Target, an M67 family metallopeptidase from an unclassified Cenarchaeum: MRLLKWRGKGIPPSKIIIDKQTLNRLAMHSAECIPNEACGILHGIIKQDTYIVQDVTFVENIAKSPIQFSISNEDTIQAYDNSMDVVGIYHSHPTSLAIPSETDREYMHVNPVAWVIHSGVDHTFRAWHMDDDIHEIAIQTENTA

Starting binder: MSLRDLLAEAGAGRFVAYVDDDGRFIPVPANEFPPADDDDALPPGVRFWFELIRDEPLSEEELRALEAEIRAEARRRLAR

Co-folded model of the target and the binder:
């Protein structure tokens, strides 16, 4: 048997897998950082159109701002020195919906990973990916057996 | 190396190659994952890539047919 698959300008990521315990940790960290945006780095693996989160590194928002975030170069370098790949970036919107701002879109364009946003308004998570256009992607919670 | 040589050396298992703007095939090492987002993570000048998975090495007839299939599809995609 053989299988030949073509990729390129291809299938955008369709989902990100994040278990409930990790989502709870992200939500708690978001609340702890109010009034400022929280941020963190999502580690794991990428399999075709699926991003799988296996660990989170919470980092300081050096912008210290309720409406934008910035991650230091040192934290960025350390994230890429991790044994797992960087698969996503998490941040919070304390006073807006989990929709990327124009500033977020600029970062997404140069950081082609999954973007997970928590909203302090409706307490939900939404996930996004940017190629030529912005796309919302599904968050799938792992079932615990 | 030619595409045929690359396919023959790959044997059974997984083979991945980039295709550049000039139609050259650039093998990707087996221990690397291709980027999830084709536009942002591809090397400069790469337009697309393909993945080939096999459970057995290909015969010479199968290699010739597969090479022709890959080259034809690459030409169609490059023309877009």
């Amino acid at each position: 048997m053989r299988l030949l698959k073509w990729r390129g300008k291809g299938i955008p990521p369709s989902k990100i897998i994040i278990d409930k315990q990790t989502l709870n940790r992200l939500a708690m960290h978001s609340a702890e950082c109010i009034p400022n945006e929280a941020c963190g780095i999502l580690h794991g693996i990428i399999k075709q159109d699926t991003y799988i989160v296996q660990d989170v590194t919470f980092v300081e928002n050096i912008a210290k701002s309720p409406i934008q975030f910035s991650i230091s170069n040192e934290d960025t370098i350390q994230a890429y020195d991790n044994s797992m790949d960087v698969v996503g970036i998490y941040h919070s919107h304390p006073t807006s919906l989990a929709i990327p701002s124009e500033t977020d879109r600029e970062y997404m364009h140069v950081n082609p990973v999954a973007w997970v946003i928590h909203s302090g308004v409706d307490h939900t998570f939404r996930a996004w990916h940017m190629d030529d256009d912005i796309h919302e992607i599904a968050i799938q919670t792992e079932n615990t057996a | 190396m030619s595409l045929r040589d690359l396919l023959a050396e790959a044997g059974a298992g997984r083979f991945v190659a980039y295709v550049d703007d000039d139609g050259r095939f650039i093998p990707v090492p087996a221990n690397e994952f291709p980027p999830a987002d084709d536009d942002d993570a591809l090397p400069p000048g790469v337009r697309f890539w393909f993945e080939l998975i096999r459970d057995e090495p290909l015969s010479e007839e199968e290699l010739r047919a597969l090479e022709a299939e890959i080259r034809a599809e690459a030409r169609r995609r490059l023309a877009r």

Nothing here is measured; every structure and outcome is a prediction.

## Trial 1

Problem: Is mutating binder phenylalanine 48 to tyrosine predicted to make binding less effective?

Solution: No, about equally effective, so Phe48 stays. On the binder's third strand, phenylalanine lies against target Trp6 and Gly8. Tyrosine keeps only Gly8, but binder Val19 reaches target Trp6 and binder Arg47 forms a backbone hydrogen bond with target Lys9, perhaps compensating.

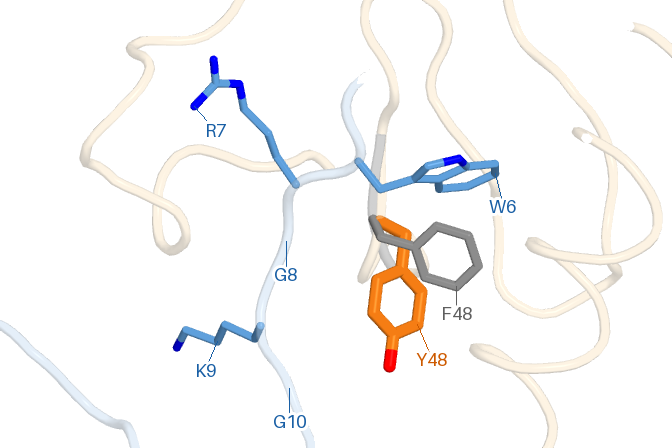
Phenylalanine 48 to tyrosine near target Trp6 and Gly8, with the old side chain gray, the new orange and target residues blue. Here and below, any dashes link polar atoms that lie close in one sampled model; the text follows the consensus of the predictions, so the two can differ.

## Trial 2

Problem: Does mutating binder arginine 47 to tyrosine weaken or strengthen the predicted association?

Solution: It weakens it and is dropped. This loop arginine only grazes target Gly8 and Lys9. The variant cannot be placed reliably, and such faint original contacts do not explain why.

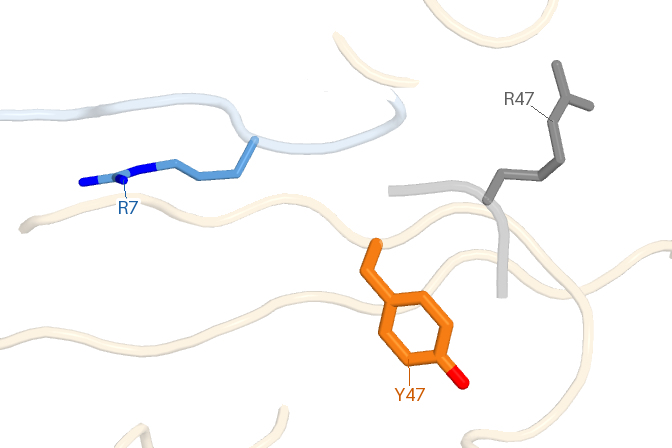
Arginine 47 to tyrosine near target Arg7, overlaid on the earlier pose.

## Trial 3

Problem: With binder isoleucine 70 mutated to methionine, does predicted binding retain, exceed or fall short of the running best's level?

Solution: It falls short, and Ile70 stays. From the binder's second helix, isoleucine nestles against target Leu4 and Trp6. Methionine leaves the pose uncertain, suggesting that this hydrophobic patch prefers a compact, branched side chain to a flexible one.

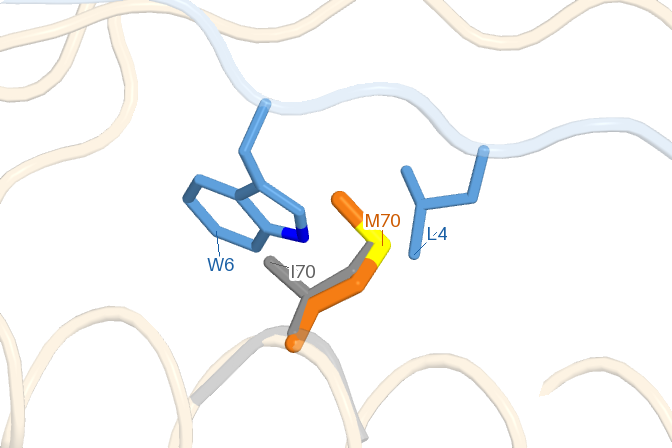
Isoleucine 70 to methionine beside target Leu4 and Trp6, overlaid on the earlier pose.

## Trial 4

Problem: Is mutating binder glutamate 69 to lysine expected to make binding less effective?

Solution: No, more effective, and this becomes the running best. The helix glutamate forms a salt bridge with target Arg2 and touches Leu4. Lysine instead rests on target Tyr80 and hydrogen bonds to Asn111. Reaching this other surface apparently outweighs losing both the salt bridge and binder Asp55's backbone pairing with target Met1.

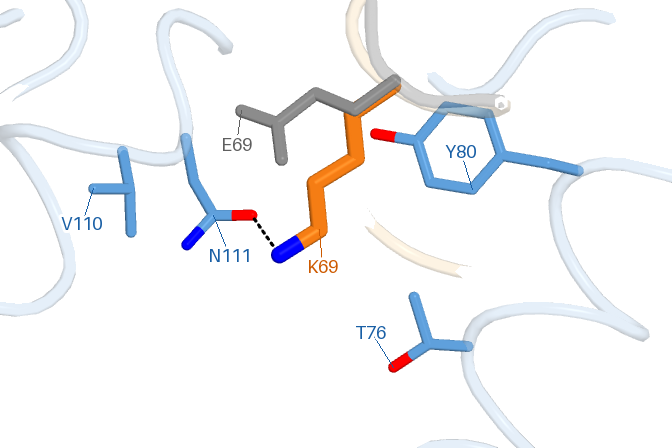
Glutamate 69 to lysine near target Tyr80 and Asn111, with the old binder overlaid on the new pose.

## Trial 5

Problem: Does mutating binder phenylalanine 50 to asparagine weaken or strengthen the modelled association?

Solution: It weakens it greatly and is rejected. The strand phenylalanine covers target Leu4 and Trp6. No dependable pose emerges with asparagine, which is probably too small and polar to bury them.

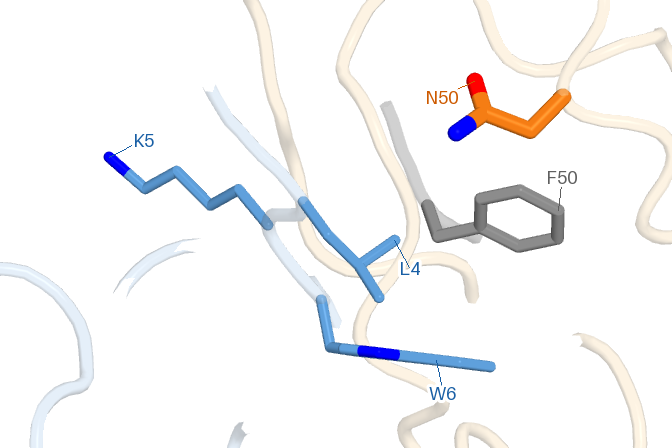
Phenylalanine 50 to asparagine beside target Leu4 and Trp6, overlaid on the earlier pose.

## Trial 6

Problem: How does predicted binding compare with the running best after mutating binder glutamate 73 to aspartate?

Solution: It falls short, so Glu73 stays. Both side chains reach from the helix to target Trp6 and Pro112. Binder Asp38 gains contact with target Gly8, but binder Ile70 loses target Leu4, so the shorter side chain may disturb neighboring hydrophobic packing.

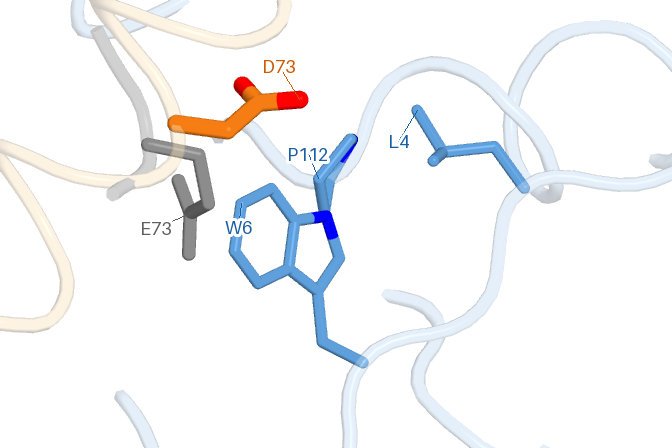
Glutamate 73 to aspartate near target Leu4, Trp6 and Pro112.

## Trial 7

Problem: Are the binder mutations phenylalanine 48 to methionine and arginine 80 to alanine predicted to make binding less effective?

Solution: Yes, far less, and neither is kept. Binder Phe48 leans on target Trp6, while the terminal Arg80 only brushes target Gly10 and Ile11. The variant has no reliable pose. Losing the aromatic ring is a plausible cause, but neither mutation is tested alone.

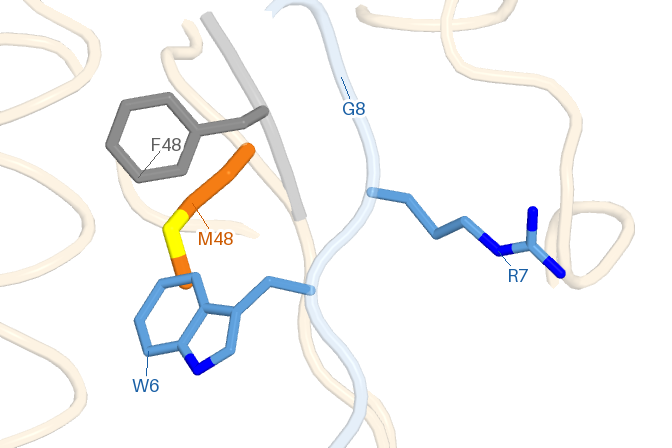
Phenylalanine 48 to methionine near target Trp6, Arg7 and Gly8, overlaid on the earlier pose.

## Trial 8

Problem: Does mutating binder lysine 69 to glutamine weaken or strengthen the predicted association?

Solution: It weakens it sharply, and Lys69 stays. Lysine engages target Tyr80 and Asn111; with glutamine, the pose is uncertain. Shorter and neutral, glutamine may offer neither lysine's reach nor the original glutamate's attraction to target Arg2.

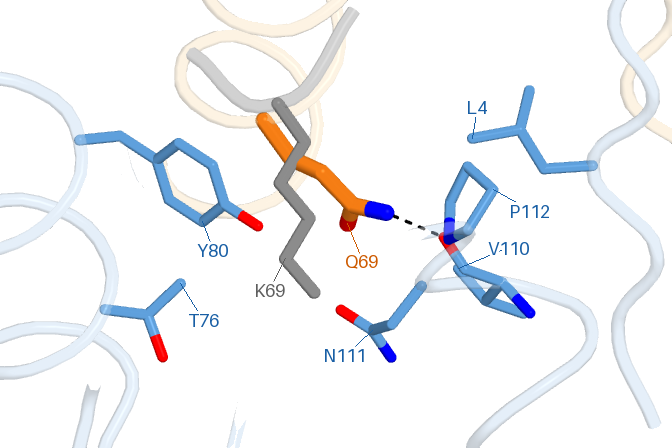
Lysine 69 to glutamine near target Tyr80 and Asn111.

## Trial 9

Problem: With binder arginine 47 mutated to aspartate, does modelled binding retain, exceed or fall short of the running best's level?

Solution: It exceeds it, giving a new running best. Arginine has no consistent contact here. Aspartate lies against target Lys9 and pairs with its backbone, to which binder Arg77 now also hydrogen bonds. A small acidic residue may suit this positively charged loop better than arginine or tyrosine, although no salt bridge appears.

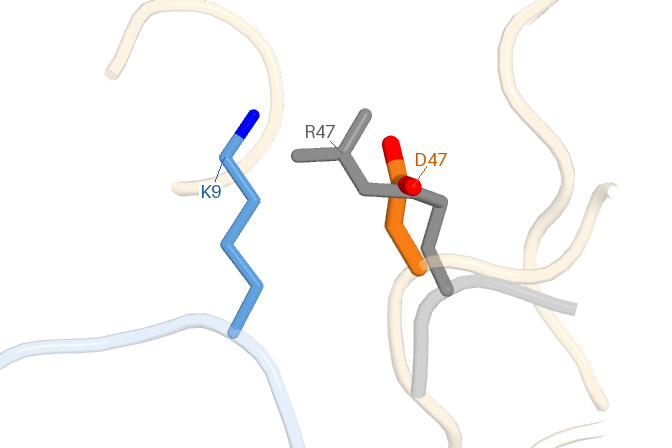
Arginine 47 to aspartate beside target Lys9.

## Trial 10

Problem: Are the binder mutations arginine 54 to serine and arginine 64 to serine expected to make binding less effective?

Solution: Yes, much less, and both are dropped. On the strand, Arg54 skims target Met1 and Arg2, and serine skims only Met1. On the helix, either residue at 64 touches target Ile77. Binder Glu73 gains target Pro112. These modest changes do not explain the large decline.

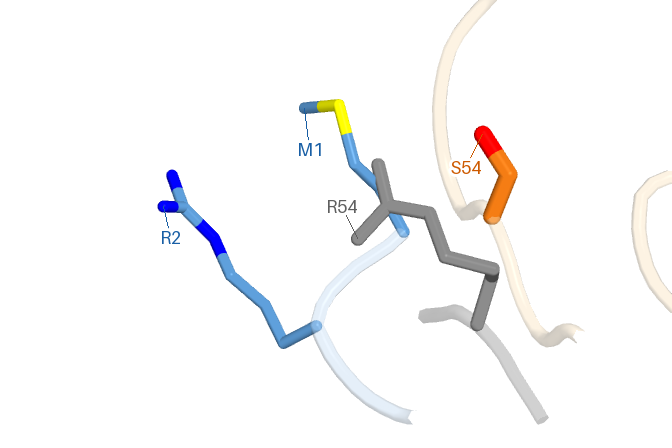
Arginine 54 to serine near target Met1 and Arg2.

## Trial 11

Problem: Do the binder mutations leucine 58 to aspartate and arginine 80 to glutamine weaken or strengthen the predicted association?

Solution: They strengthen it, and both enter the running best. Loop residue Leu58 has no steady partner, whereas aspartate forms a salt bridge with target Arg2. Binder Arg80 only grazes the target's Lys9 to Ile11 loop; glutamine settles against Gly10 and Ile11 and hydrogen bonds to the Ile11 backbone. Binder Glu61 also bonds to target Glu74's backbone, despite their like charges. This trial cannot divide the credit.

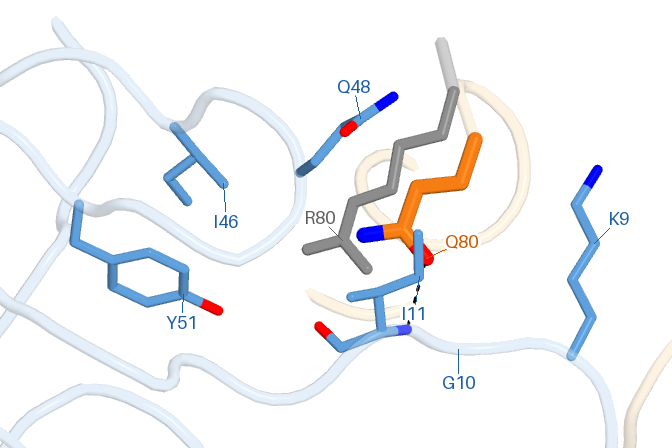
Arginine 80 to glutamine near target Lys9, Gly10 and Ile11.

## Trial 12

Problem: How does predicted binding compare with the running best after the binder mutations aspartate 21 to proline and aspartate 39 to proline?

Solution: It exceeds it, and both are carried forward. Neither loop proline contacts the target steadily. Position 21 has no partner to lose, but Asp39's packing and hydrogen bond with target Gly8 disappear, as do the binder helix's contacts with target Glu74, Thr76 and, through Ala65, Ile77. Contacts do not explain the gain; proline may stiffen the loops.

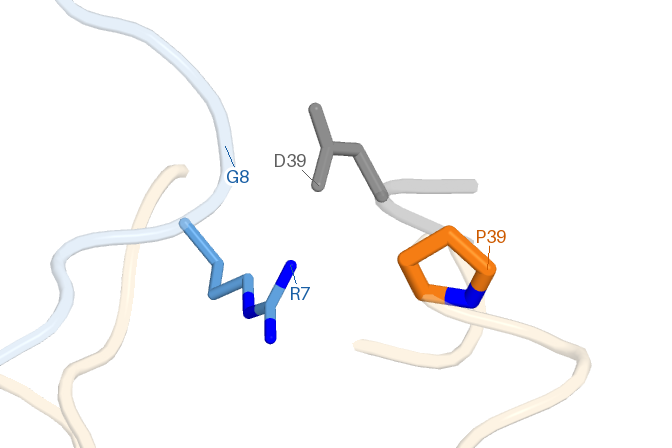
Aspartate 39 to proline near target Arg7 and Gly8.

## Trial 13

Problem: Are the binder mutations phenylalanine 50 to methionine and leucine 52 to glutamate predicted to make binding less effective?

Solution: Yes, far less, so neither is kept. Methionine still touches target Leu4 and Trp6. Its strand neighbor Leu52 lies against target Arg2 and Leu4; glutamate gains a salt bridge with Arg2 but gives up Leu4. Binder Ile53 also loses its packing on target Leu3. Poorer hydrophobic cover may outweigh the charge pair, though either mutation could be responsible.

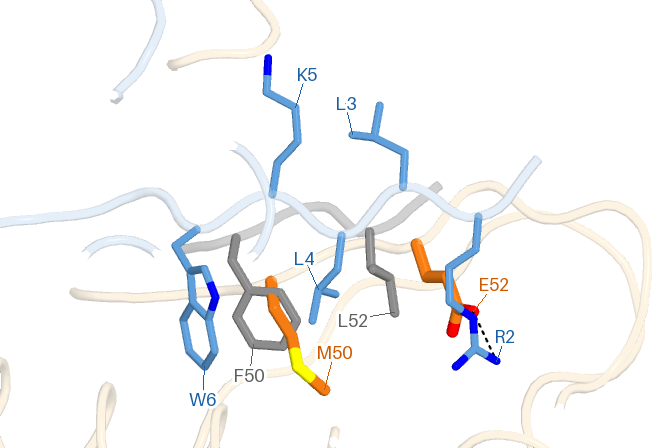
Phenylalanine 50 to methionine and leucine 52 to glutamate near target Arg2, Leu4 and Trp6.

## Trial 14

Problem: Does mutating binder glutamate 51 to arginine weaken or strengthen the modelled association?

Solution: It weakens it greatly, and Glu51 stays. This strand glutamate pairs backbones with target Lys5 and forms a salt bridge with Arg7. Arginine yields no trustworthy pose, probably because it replaces attraction with repulsion beside these basic residues.

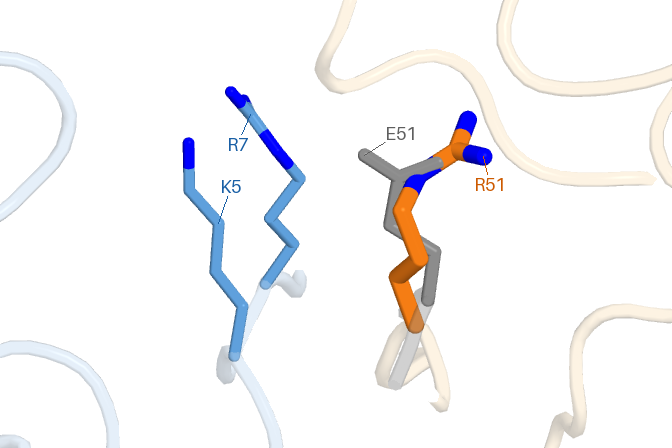
Glutamate 51 to arginine beside target Lys5 and Arg7.

## Trial 15

Problem: With binder glutamine 80 mutated to arginine, does predicted binding retain, exceed or fall short of the running best's level?

Solution: It falls short, so Gln80 stays. Both residues touch target Ile11 and hydrogen bond to its backbone. However, binder Arg76 trades its bonds to target Ile11 and Tyr51 for one to Val86, and binder Arg77 leaves target Gly10. Despite a new salt bridge from binder Arg75 to target Asp85, another arginine seems to unsettle this positively charged helix end.

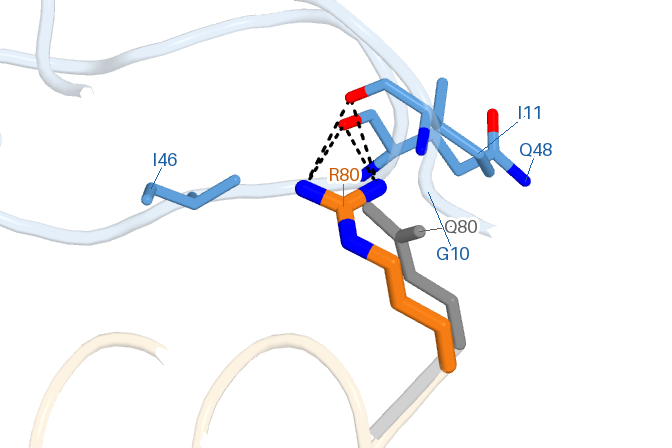
Glutamine 80 to arginine near target Gly10 and Ile11.

## Trial 16

Problem: Are the binder mutations leucine 66 to tryptophan and arginine 77 to tyrosine expected to make binding less effective?

Solution: Yes, much less, and both are rejected. On the helix, Leu66 touches target Arg2, while Arg77 lies against target Trp6 and Gly10 and bonds to the Lys9 backbone. The variant's placement is uncertain. Either ring might crowd the interface, and tyrosine may miss arginine's hydrogen bond.

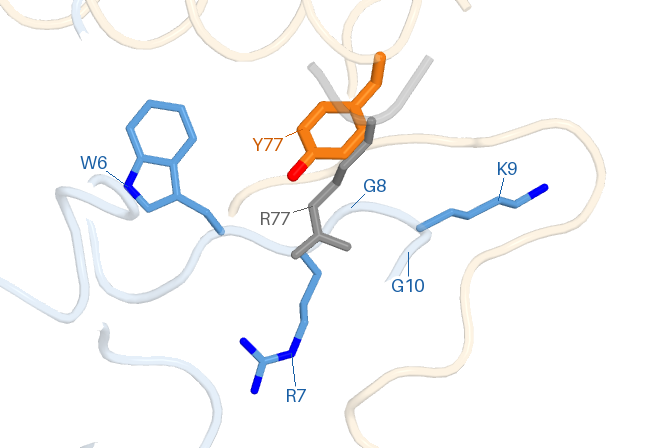
Arginine 77 to tyrosine near target Trp6, Lys9 and Gly10, overlaid on the earlier pose.

## Trial 17

Problem: Do the binder mutations tryptophan 49 to glutamate and glutamate 61 to histidine weaken or strengthen the predicted association?

Solution: They weaken it greatly and are dropped. On the strand, glutamate keeps tryptophan's backbone pairing and contact with target Arg7 and adds a salt bridge. On the helix, histidine only grazes target Asn73, where Glu61 rests. Binder Asp47 loses packing on target Lys9, and binder Asp55 loses its pairing with target Met1, though other binder residues move toward Met1 and Arg2. Tryptophan's broad ring may suit Arg7 better, but the mutations are not separated.

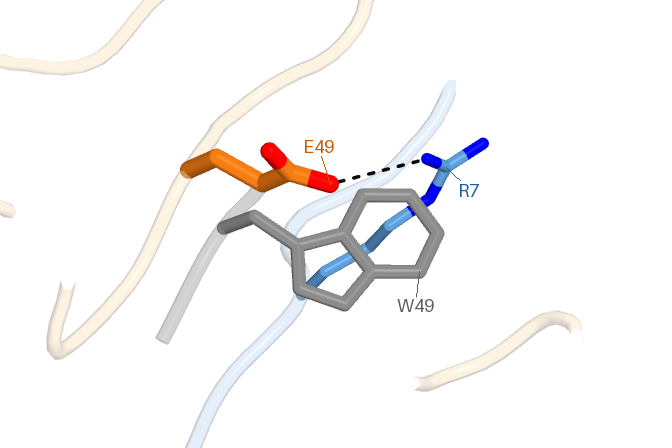
Tryptophan 49 to glutamate beside target Arg7.

## What this target wants

The best design comes from trial 12 and is predicted to bind far better than the start. It carries Pro21, Pro39, Asp47, Asp58, Lys69 and Gln80.

Final binder: MSLRDLLAEAGAGRFVAYVDPDGRFIPVPANEFPPADDPDALPPGVDFWFELIRDEPDSEEELRALEAKIRAEARRRLAQ

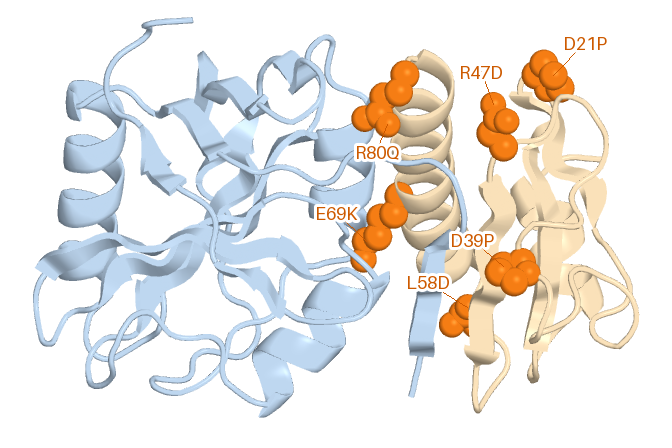
The final complex, with the target pale blue, the binder pale orange and side chains that differ from the start as orange spheres.

The predictions favor a binder strand that pairs, through positions 47, 49, 51, 53 and 55, with the target backbone from Lys9 to Met1. Target Leu4 and Trp6 want hydrophobic cover, supplied by an aromatic ring at binder 48, Phe50, Leu52 and the branched Ile70. Acidic binder residues suit the surrounding positive charges: Asp47 by target Lys9, Glu51 by Arg7 and probably Asp58 by Arg2.

On the binder helix, the predictions favor long side chains: Lys69 for target Tyr80 and Asn111, Glu73 for Trp6 and Pro112, and Arg76 and Arg77 for the loop from Lys9 to Ile11, followed by a neutral Gln80. They argue against a positive charge at binder 51, a small polar residue at 50 and shortening 69 or 73. Trading binder Trp49 or Leu52 for a salt bridge also looks unpromising, though each is tested only alongside another mutation.